# Reshaping a nanobody against a phage head closure protein

The target is a phage head closure protein from Intestinibacter bartlettii, or possibly one domain of it. The binding site combines strand residues with nearby helix and loop residues. The binder is a 118-residue nanobody with three recognition loops, CDR1 to CDR3.

Target sequence: MRIDEIELVKKAYKSDKIGNQIEVLEKTTVFCEVKSISRTEFYQAAQSGMKPGAAFIIYLFEYDNQDTVIYNDVEYKVIKTYKINENDIELTCERVIG

Starting nanobody sequence: EVQLVESGGGLVQAGGSLRLSCAASGSTVSESTNRWYRQAPGKQRELVASITYKGNTLYVDSVKGRFTISRDNAENTLYLQMNSLKPEDTAVYYCWDQTRYGINNKYWGQGTQVTVSS

This is the structural model for those sequences.
Amino acid sequence: MRIDEIELVKKAYKSDKIGNQIEVLEKTTVFCEVKSISRTEFYQAAQSGMKPGAAFIIYLFEYDNQDTVIYNDVEYKVIKTYKINENDIELTCERVIG
Amino acid sequence: EVQLVESGGGLVQAGGSLRLSCAASGSTVSESTNRWYRQAPGKQRELVASITYKGNTLYVDSVKGRFTISRDNAENTLYLQMNSLKPEDTAVYYCWDQTRYGINNKYWGQGTQVTVSS
């Protein structure tokens, strides 16, 4: 059973009342499993200049190519996805340094 | 302001059926992700079922095959059809709406009591 939650975020565009395109955020809260990153993966990411973060497993049908994840008020960038099976997808994320 | 009003709860015998309704205002259910949660006394609120704005559904294992989430876009209403009810389904059921856009885009209803007697 997935017991954690994350927010999946992506940019979208809407027209305002006079026809201009404005940027908005689509936010969808999904249940997830939080996966630890191994020490080997940590060292490999650091050697490649990436900042290690977290991996999240969610239902495949809930993923819509979002590039940002918020977990416990911490923002992450999705750097890799992996379809585990017909129902599950893993999002490998790095923390956004801000 | 988004407002959600649940109805349809009550007392029912085990094996029976109920349909919960959640009337939404201030949001459009076809543009929202909607969920039903429940909370039994002394327990944490838990997900029951979800329907995304694209129409994909998710059910927790304990209700799969017995409960059906649906919505009527013309009536702007979310439903939960509950069949083969069990005493462990006894809880306050809450409707939840996440509008598609916005910073603070999640909303809760007030809840409706479902009691399943053996």

Numbering runs sequentially along each chain, without an antibody scheme. On the target, the site includes strand residues Glu5, Glu7, Val24 to Thr29, Phe31 and Tyr59, helical Phe61 and Glu62, and loop residues Met1 and Asp64.

All structures and binding changes here are computed and scored, with nothing measured at the bench. Every replacement is in the nanobody, and each mutant is built from and compared with the current lead, the best design so far.

## N105R

What does arginine do at position 105 in CDR3? It is predicted to be harmful, so the starting design stays. Asn105 hydrogen-bonds to the backbone of target Lys27. Arginine is longer and charged, but the mutant cannot be placed reliably, leaving the cause unclear.

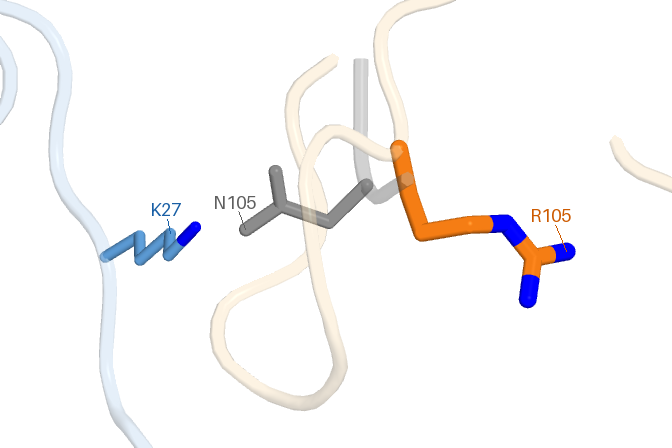
N105R beside target Lys27, with the old side chain gray, the new one orange and target residues blue. These views use one predicted model apiece and draw its polar contacts as dashes; the text counts only contacts that most of the models share.

## T33V and R100H

How do valine in CDR1 and histidine in CDR3 fare together? The mutant is inferior by the score. Thr33 only grazes target Thr28, whereas Arg100 forms a salt bridge with target Glu26 and a backbone hydrogen bond with Lys27. Shorter, mostly neutral histidine probably forfeits the bridge, though the new pose is uncertain.

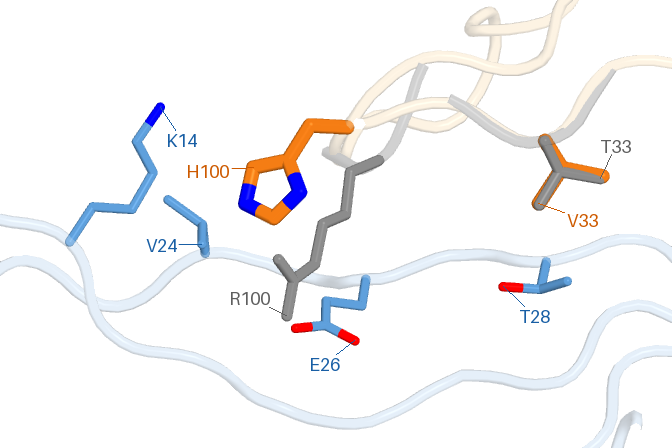
T33V and R100H laid onto the earlier pose, with target Lys14, Val24, Glu26 and Thr28.

## L58Y and Y101A

What if CDR2 gains a ring while CDR3 loses one? The result is a poorer predicted binder. Leu58 lies against target Tyr59 and Phe61, and Tyr101 against target Val24 and Glu26. Tyrosine might crowd the first patch and alanine leave the second bare, but no dependable pose confirms either.

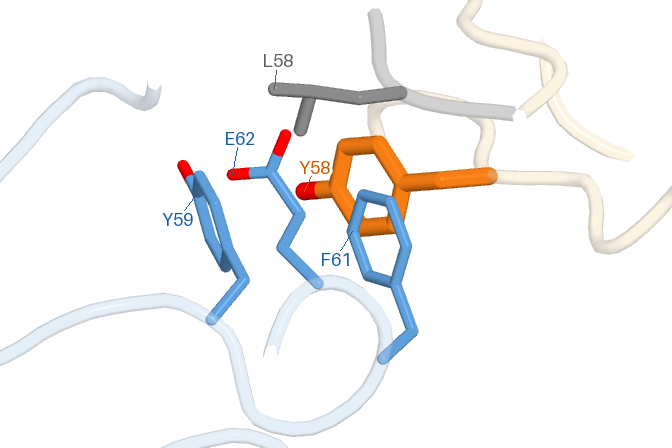
L58Y with target Tyr59, Phe61 and Glu62.

## T33N and Q98E

What comes of asparagine in CDR1 and glutamate in CDR3? The pair is predicted to be helpful and becomes the current lead. Asn33 brushes target Thr28 and Thr29. Glu98, shaped like glutamine, keeps the packing on both threonines and the hydrogen bonds to Thr29. Yet it brings like charge near target Glu7, and binder Asn105 loses its backbone bond, so the contacts do not explain the gain.

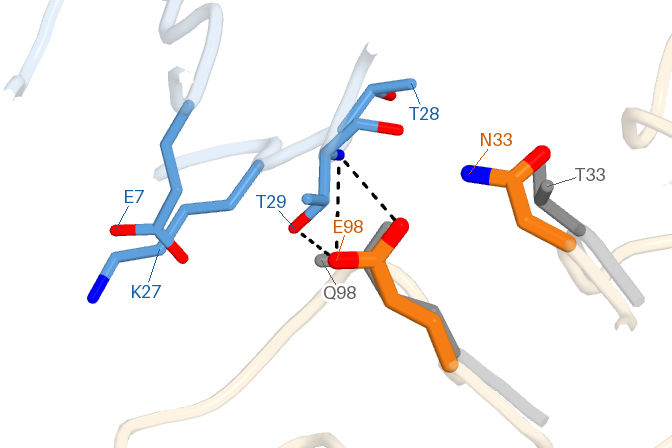
T33N and Q98E with target Glu7, Lys27, Thr28 and Thr29.

## N33Q and R35V

How does CDR1 respond to these two replacements? They are predicted to destabilize the complex greatly. Asn33 contributes little contact, but Arg35 pairs with target Glu5, hydrogen-bonds to the Thr29 backbone and rests on Phe31. Valine offers neither charge nor reach, a plausible cause, although the mutant's placement is unresolved.

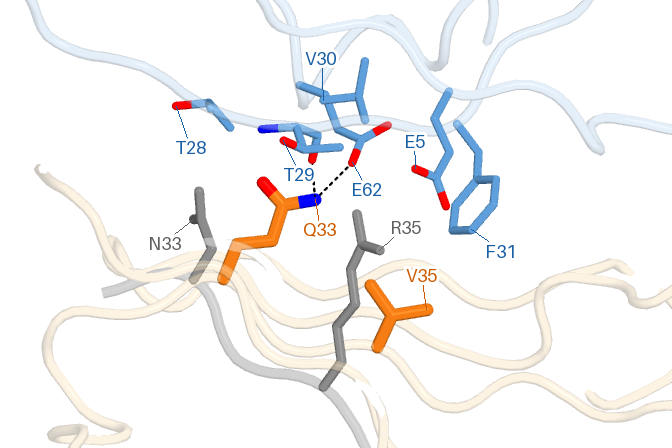
N33Q and R35V with target Glu5, Thr28, Thr29, Phe31 and Glu62.

## N56R and E98H

What follows from arginine in CDR2 and histidine in CDR3? This mutant is far inferior by the score. Asn56 sits against target Phe61, and Glu98 hydrogen-bonds to target Thr29. Bulkier side chains could disturb either fit, but without a trustworthy pose their effects cannot be separated.

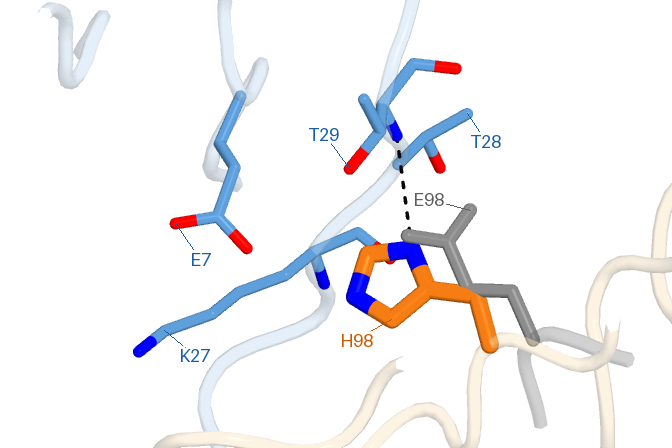
E98H with target Glu7, Lys27, Thr28 and Thr29.

## K54R

Does it matter which positive residue occupies CDR2 position 54? The replacement is predicted to be harmless, with no clear gain, so the current lead stands. Arginine preserves the salt bridge from Lys54 to target Asp64, adding packing there and a hydrogen bond to the Tyr63 backbone. The shared charge may be what counts.

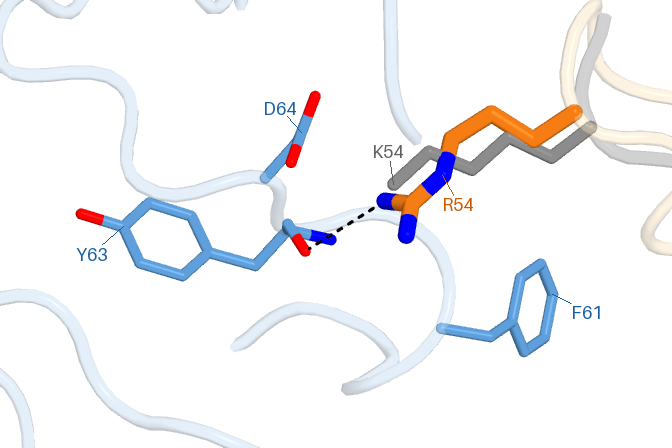
K54R with target Phe61, Tyr63 and Asp64.

## K54R and Y101N

What happens when asparagine in CDR3 accompanies that arginine? The combination is predicted to be harmful. Tyr101 covers target Lys14, Val24 and Glu26, while Asn101 merely skims Leu25. Arg54 now touches target Asp64 without a salt bridge. Since K54R alone is neutral, the missing ring is the likelier cause.

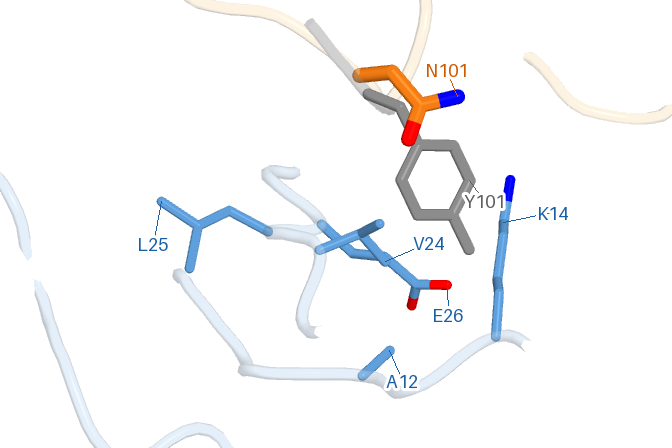
Y101N with target Lys14, Val24, Leu25 and Glu26.

## L58I and R100Y

How do isoleucine in CDR2 and tyrosine in CDR3 perform? They give a much poorer predicted binder with no settled pose. In the current lead, Leu58 contacts target Phe31 and Tyr59, and Arg100 pairs with target Glu26. Tyrosine cannot supply that charge, and isoleucine's earlier branching may also fit badly.

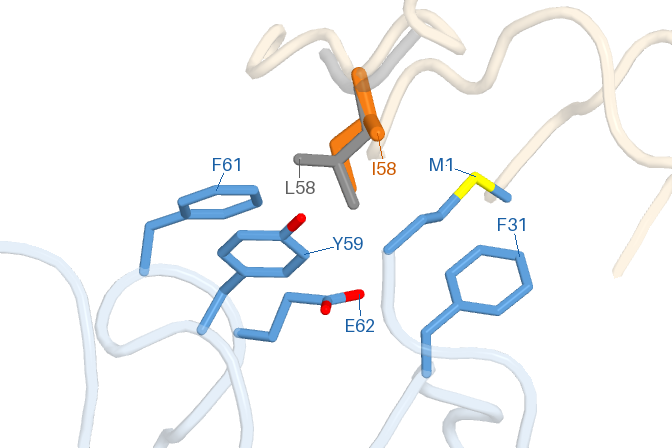
L58I with target Met1, Phe31, Tyr59, Phe61 and Glu62.

## R35Y and Y101I

What about tyrosine in CDR1 with isoleucine in CDR3? The pair is predicted to be very harmful. It removes both the charge that Arg35 offers target Glu5 and the broad Tyr101 ring over target Lys14, Val24 and Glu26. Either loss could matter, and the new contacts cannot be established.

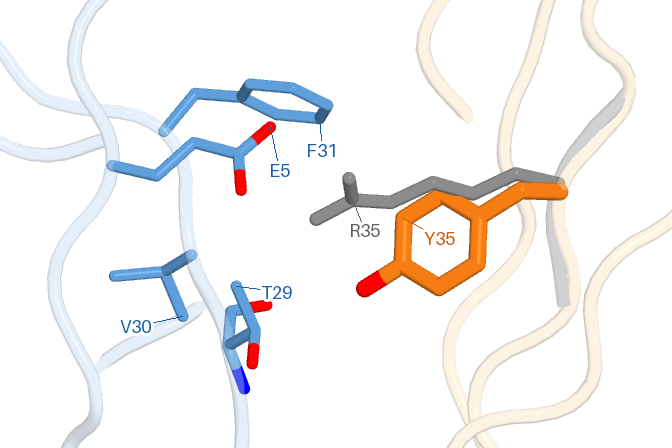
R35Y laid onto the earlier pose, with target Glu5, Thr29, Val30 and Phe31.

## Y53M and N56G

What do methionine and glycine do in CDR2? They are predicted to destabilize the complex. Tyr53 hydrogen-bonds to target Asp64, but Met53, lacking a hydroxyl, finds no lasting partner. Glycine gives up most of Asn56's contact with target Phe61. Binder Asn105 regains its bond to the target Lys27 backbone, apparently too little compensation.

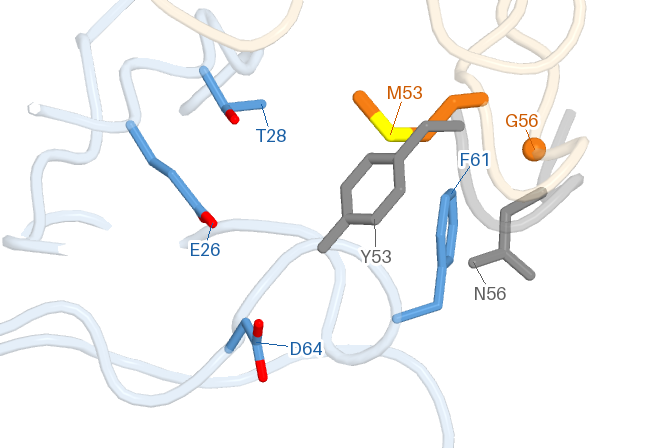
Y53M and N56G with target Glu26, Thr28, Phe61 and Asp64.

## K54N and W96Q

How does the nanobody take neutral amides in CDR2 and CDR3? By the score, it is far inferior. Asparagine cannot reproduce the salt bridge from Lys54 to target Asp64. Trp96 hardly reaches target Thr29, though its ring might support the nanobody's own structure. An unreliable pose leaves both explanations open.

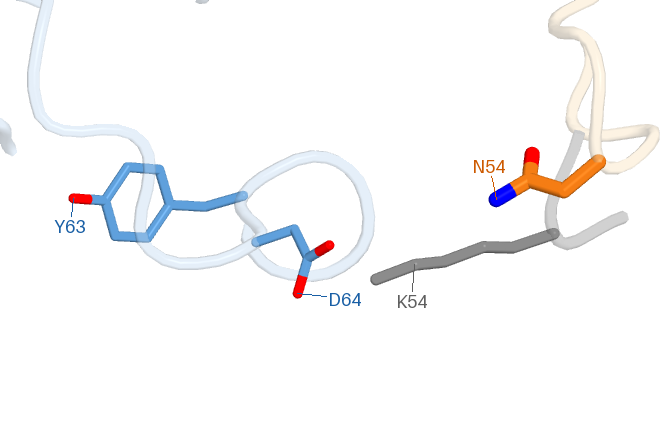
K54N with target Tyr63 and Asp64.

## N33D and N105Y

What is the effect of aspartate in CDR1 and tyrosine in CDR3? This is a much poorer predicted binder, and its position is uncertain. Asn33 only lightly contacts target Thr28 and Thr29, as Asn105 does Lys27, so lost contacts explain little. Added bulk, or more negative charge near an acidic surface, may be responsible.

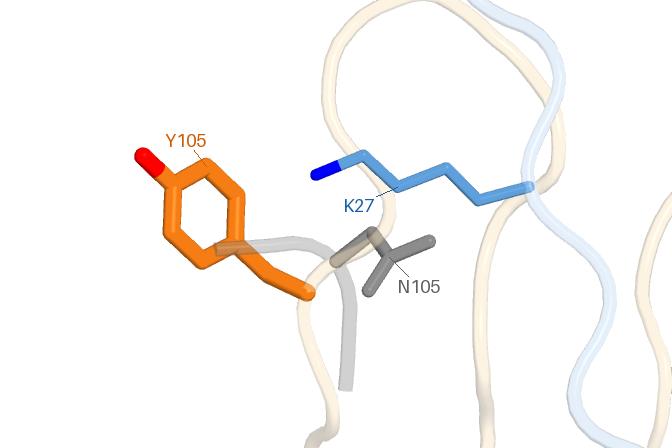
N105Y laid onto the earlier pose, with target Lys27.

## S50N and Y101N

How does asparagine fare in both CDR2 and CDR3? The mutant is inferior by the score. Asn50 packs against target Phe31, which serine scarcely reaches. However, Asn101 trades the ring's packing for faint contact with target Leu25 and Glu26. A second setback involving Y101N suggests that this surface needs broad coverage.

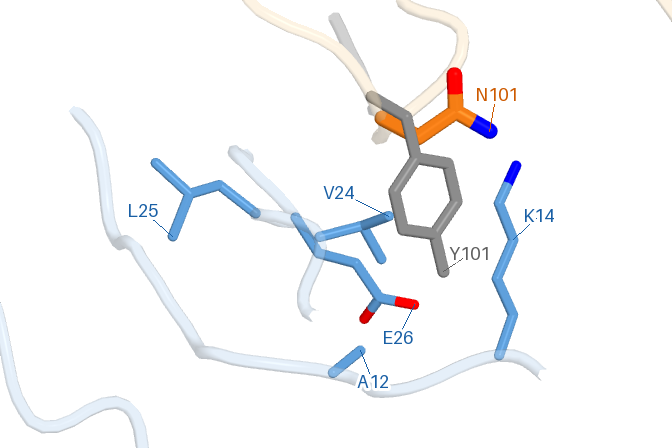
Y101N with target Ala12, Lys14, Val24, Leu25 and Glu26.

## N105R

What does this CDR3 arginine do alongside Asn33 and Glu98? It is predicted to stabilize the complex and joins the current lead. Where Asn105 just grazes target Lys27, Arg105 packs against it, bonds to its backbone and takes over a salt bridge to target Glu7 from binder Lys106. Binder Asn33 also gains a hydrogen bond to target Thr28.

The same replacement is predicted to harm the starting design, so context matters. Perhaps arginine now offsets the repulsion between binder Glu98 and target Glu7.

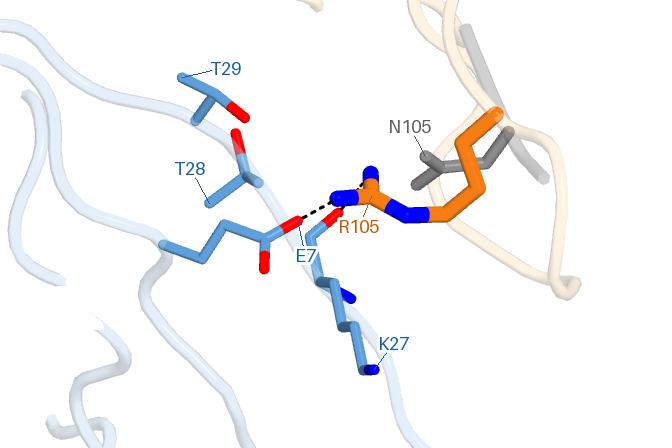
N105R with target Glu7, Lys27, Thr28 and Thr29.

## S50Y and T99S

What results from tyrosine in CDR2 and serine in CDR3? The mutant is superior by the score and becomes the current lead. Ser50 by now contacts target Phe31; Tyr50 spans Phe31 and Phe61 and hydrogen-bonds to Glu62. Ser99, like threonine, only brushes target Lys27. Binder Lys54 and Lys106 gain hydrogen bonds to the target's Phe61 backbone and Thr29, respectively, while Leu58 leaves Phe31. Tyrosine's ring and hydroxyl offer a plausible explanation, but neither replacement is tested alone.

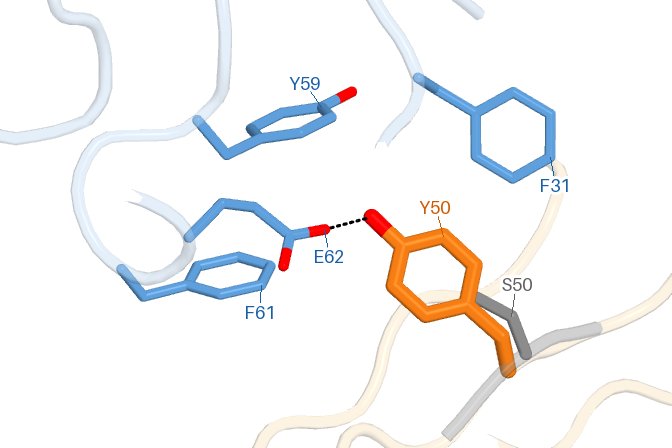
S50Y with target Phe31, Tyr59, Phe61 and Glu62.

## L58S and Y101S

What do serines do at these CDR2 and CDR3 positions? They are predicted to be strongly harmful. Leu58 packs against target Met1, Tyr59 and Phe61, whereas Ser58 just reaches Tyr59. Ser101 loses tyrosine's packing and its hydrogen bond to target Glu26, only skimming Leu25. Serine appears too small for these surfaces.

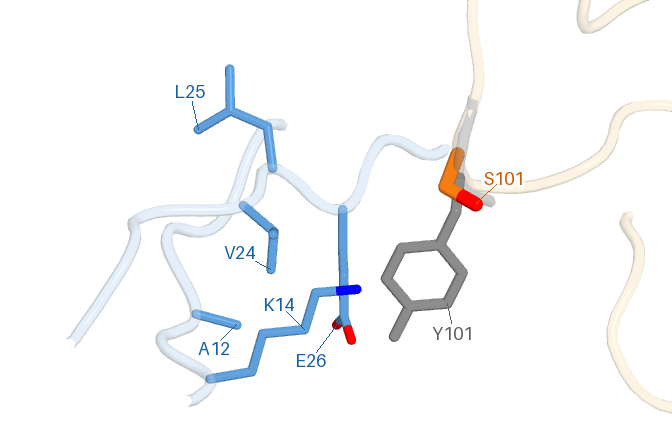
Y101S with target Lys14, Val24, Leu25 and Glu26.

## L58F and E98K

How do phenylalanine in CDR2 and lysine in CDR3 work together? They are predicted to destabilize the complex severely. Lysine would remove the like-charge pairing with target Glu7, but cannot accept hydrogen bonds at Thr29 as Glu98 can. Phenylalanine may overfill leucine's place beside target Tyr59 and Phe61. No reliable pose distinguishes these possibilities.

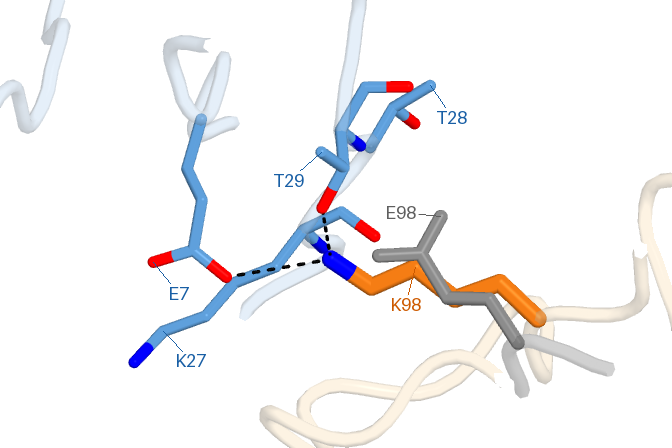
E98K with target Glu7, Lys27, Thr28 and Thr29.

## K54D and R100N

What follows from aspartate in CDR2 and asparagine in CDR3? The mutant is far inferior by the score. Lys54 donates a hydrogen bond to the target Phe61 backbone, which aspartate cannot do, and Arg100 pairs with target Glu26, which calls for positive charge. Asp54 might also repel target Asp64, although the pose is undetermined.

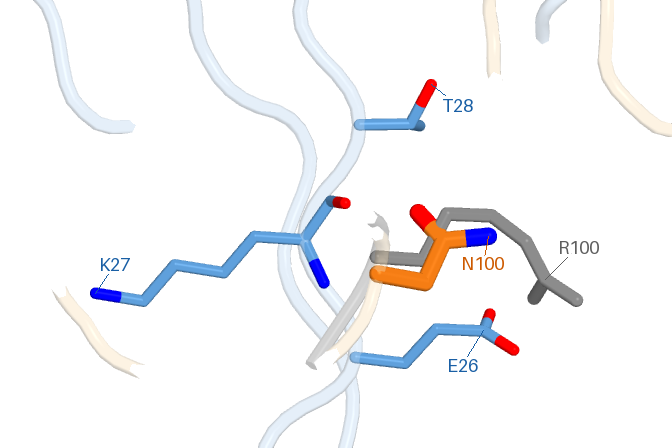
R100N laid onto the earlier pose, with target Glu26, Lys27 and Thr28.

## The final design

The best design carries T33N, S50Y, Q98E, T99S and N105R. It is a far better predicted binder than the start, with a moderately confident modelled interface.

Final nanobody sequence: EVQLVESGGGLVQAGGSLRLSCAASGSTVSESNNRWYRQAPGKQRELVAYITYKGNTLYVDSVKGRFTISRDNAENTLYLQMNSLKPEDTAVYYCWDESRYGINRKYWGQGTQVTVSS

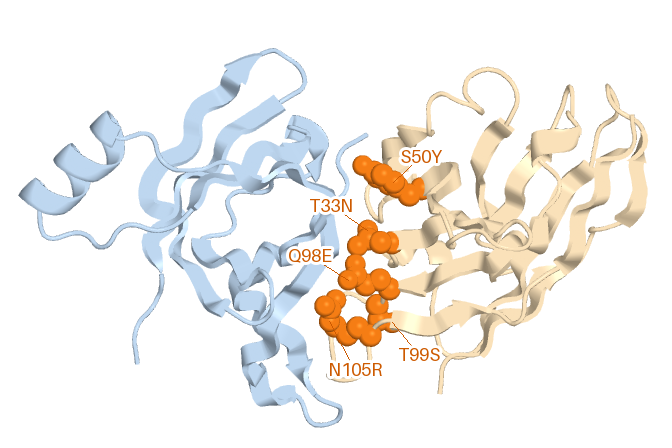
The final complex, with the target pale blue, the binder pale orange and side chains that differ from the start as orange spheres.

## What this target wants

The predictions favor long, positive side chains facing the target's glutamates: binder Arg35 at Glu5, Arg100 at Glu26 and, with Asn33 and Glu98 present, Arg105 at Glu7. Lysine and arginine score alike at binder position 54 when compared.

They also favor filling the target's Phe31, Tyr59 and Phe61 patch with binder Tyr50 and Leu58, and covering target Lys14, Val24 and Glu26 with Tyr101. Binder Asn33 and Glu98 supply polar partners for target Thr28 and Thr29.

The predictions discourage removing those positive charges, shrinking Tyr101, replacing Leu58, or putting histidine or lysine at position 98. These warnings come from paired replacements, often with uncertain poses, so each position's share remains an inference.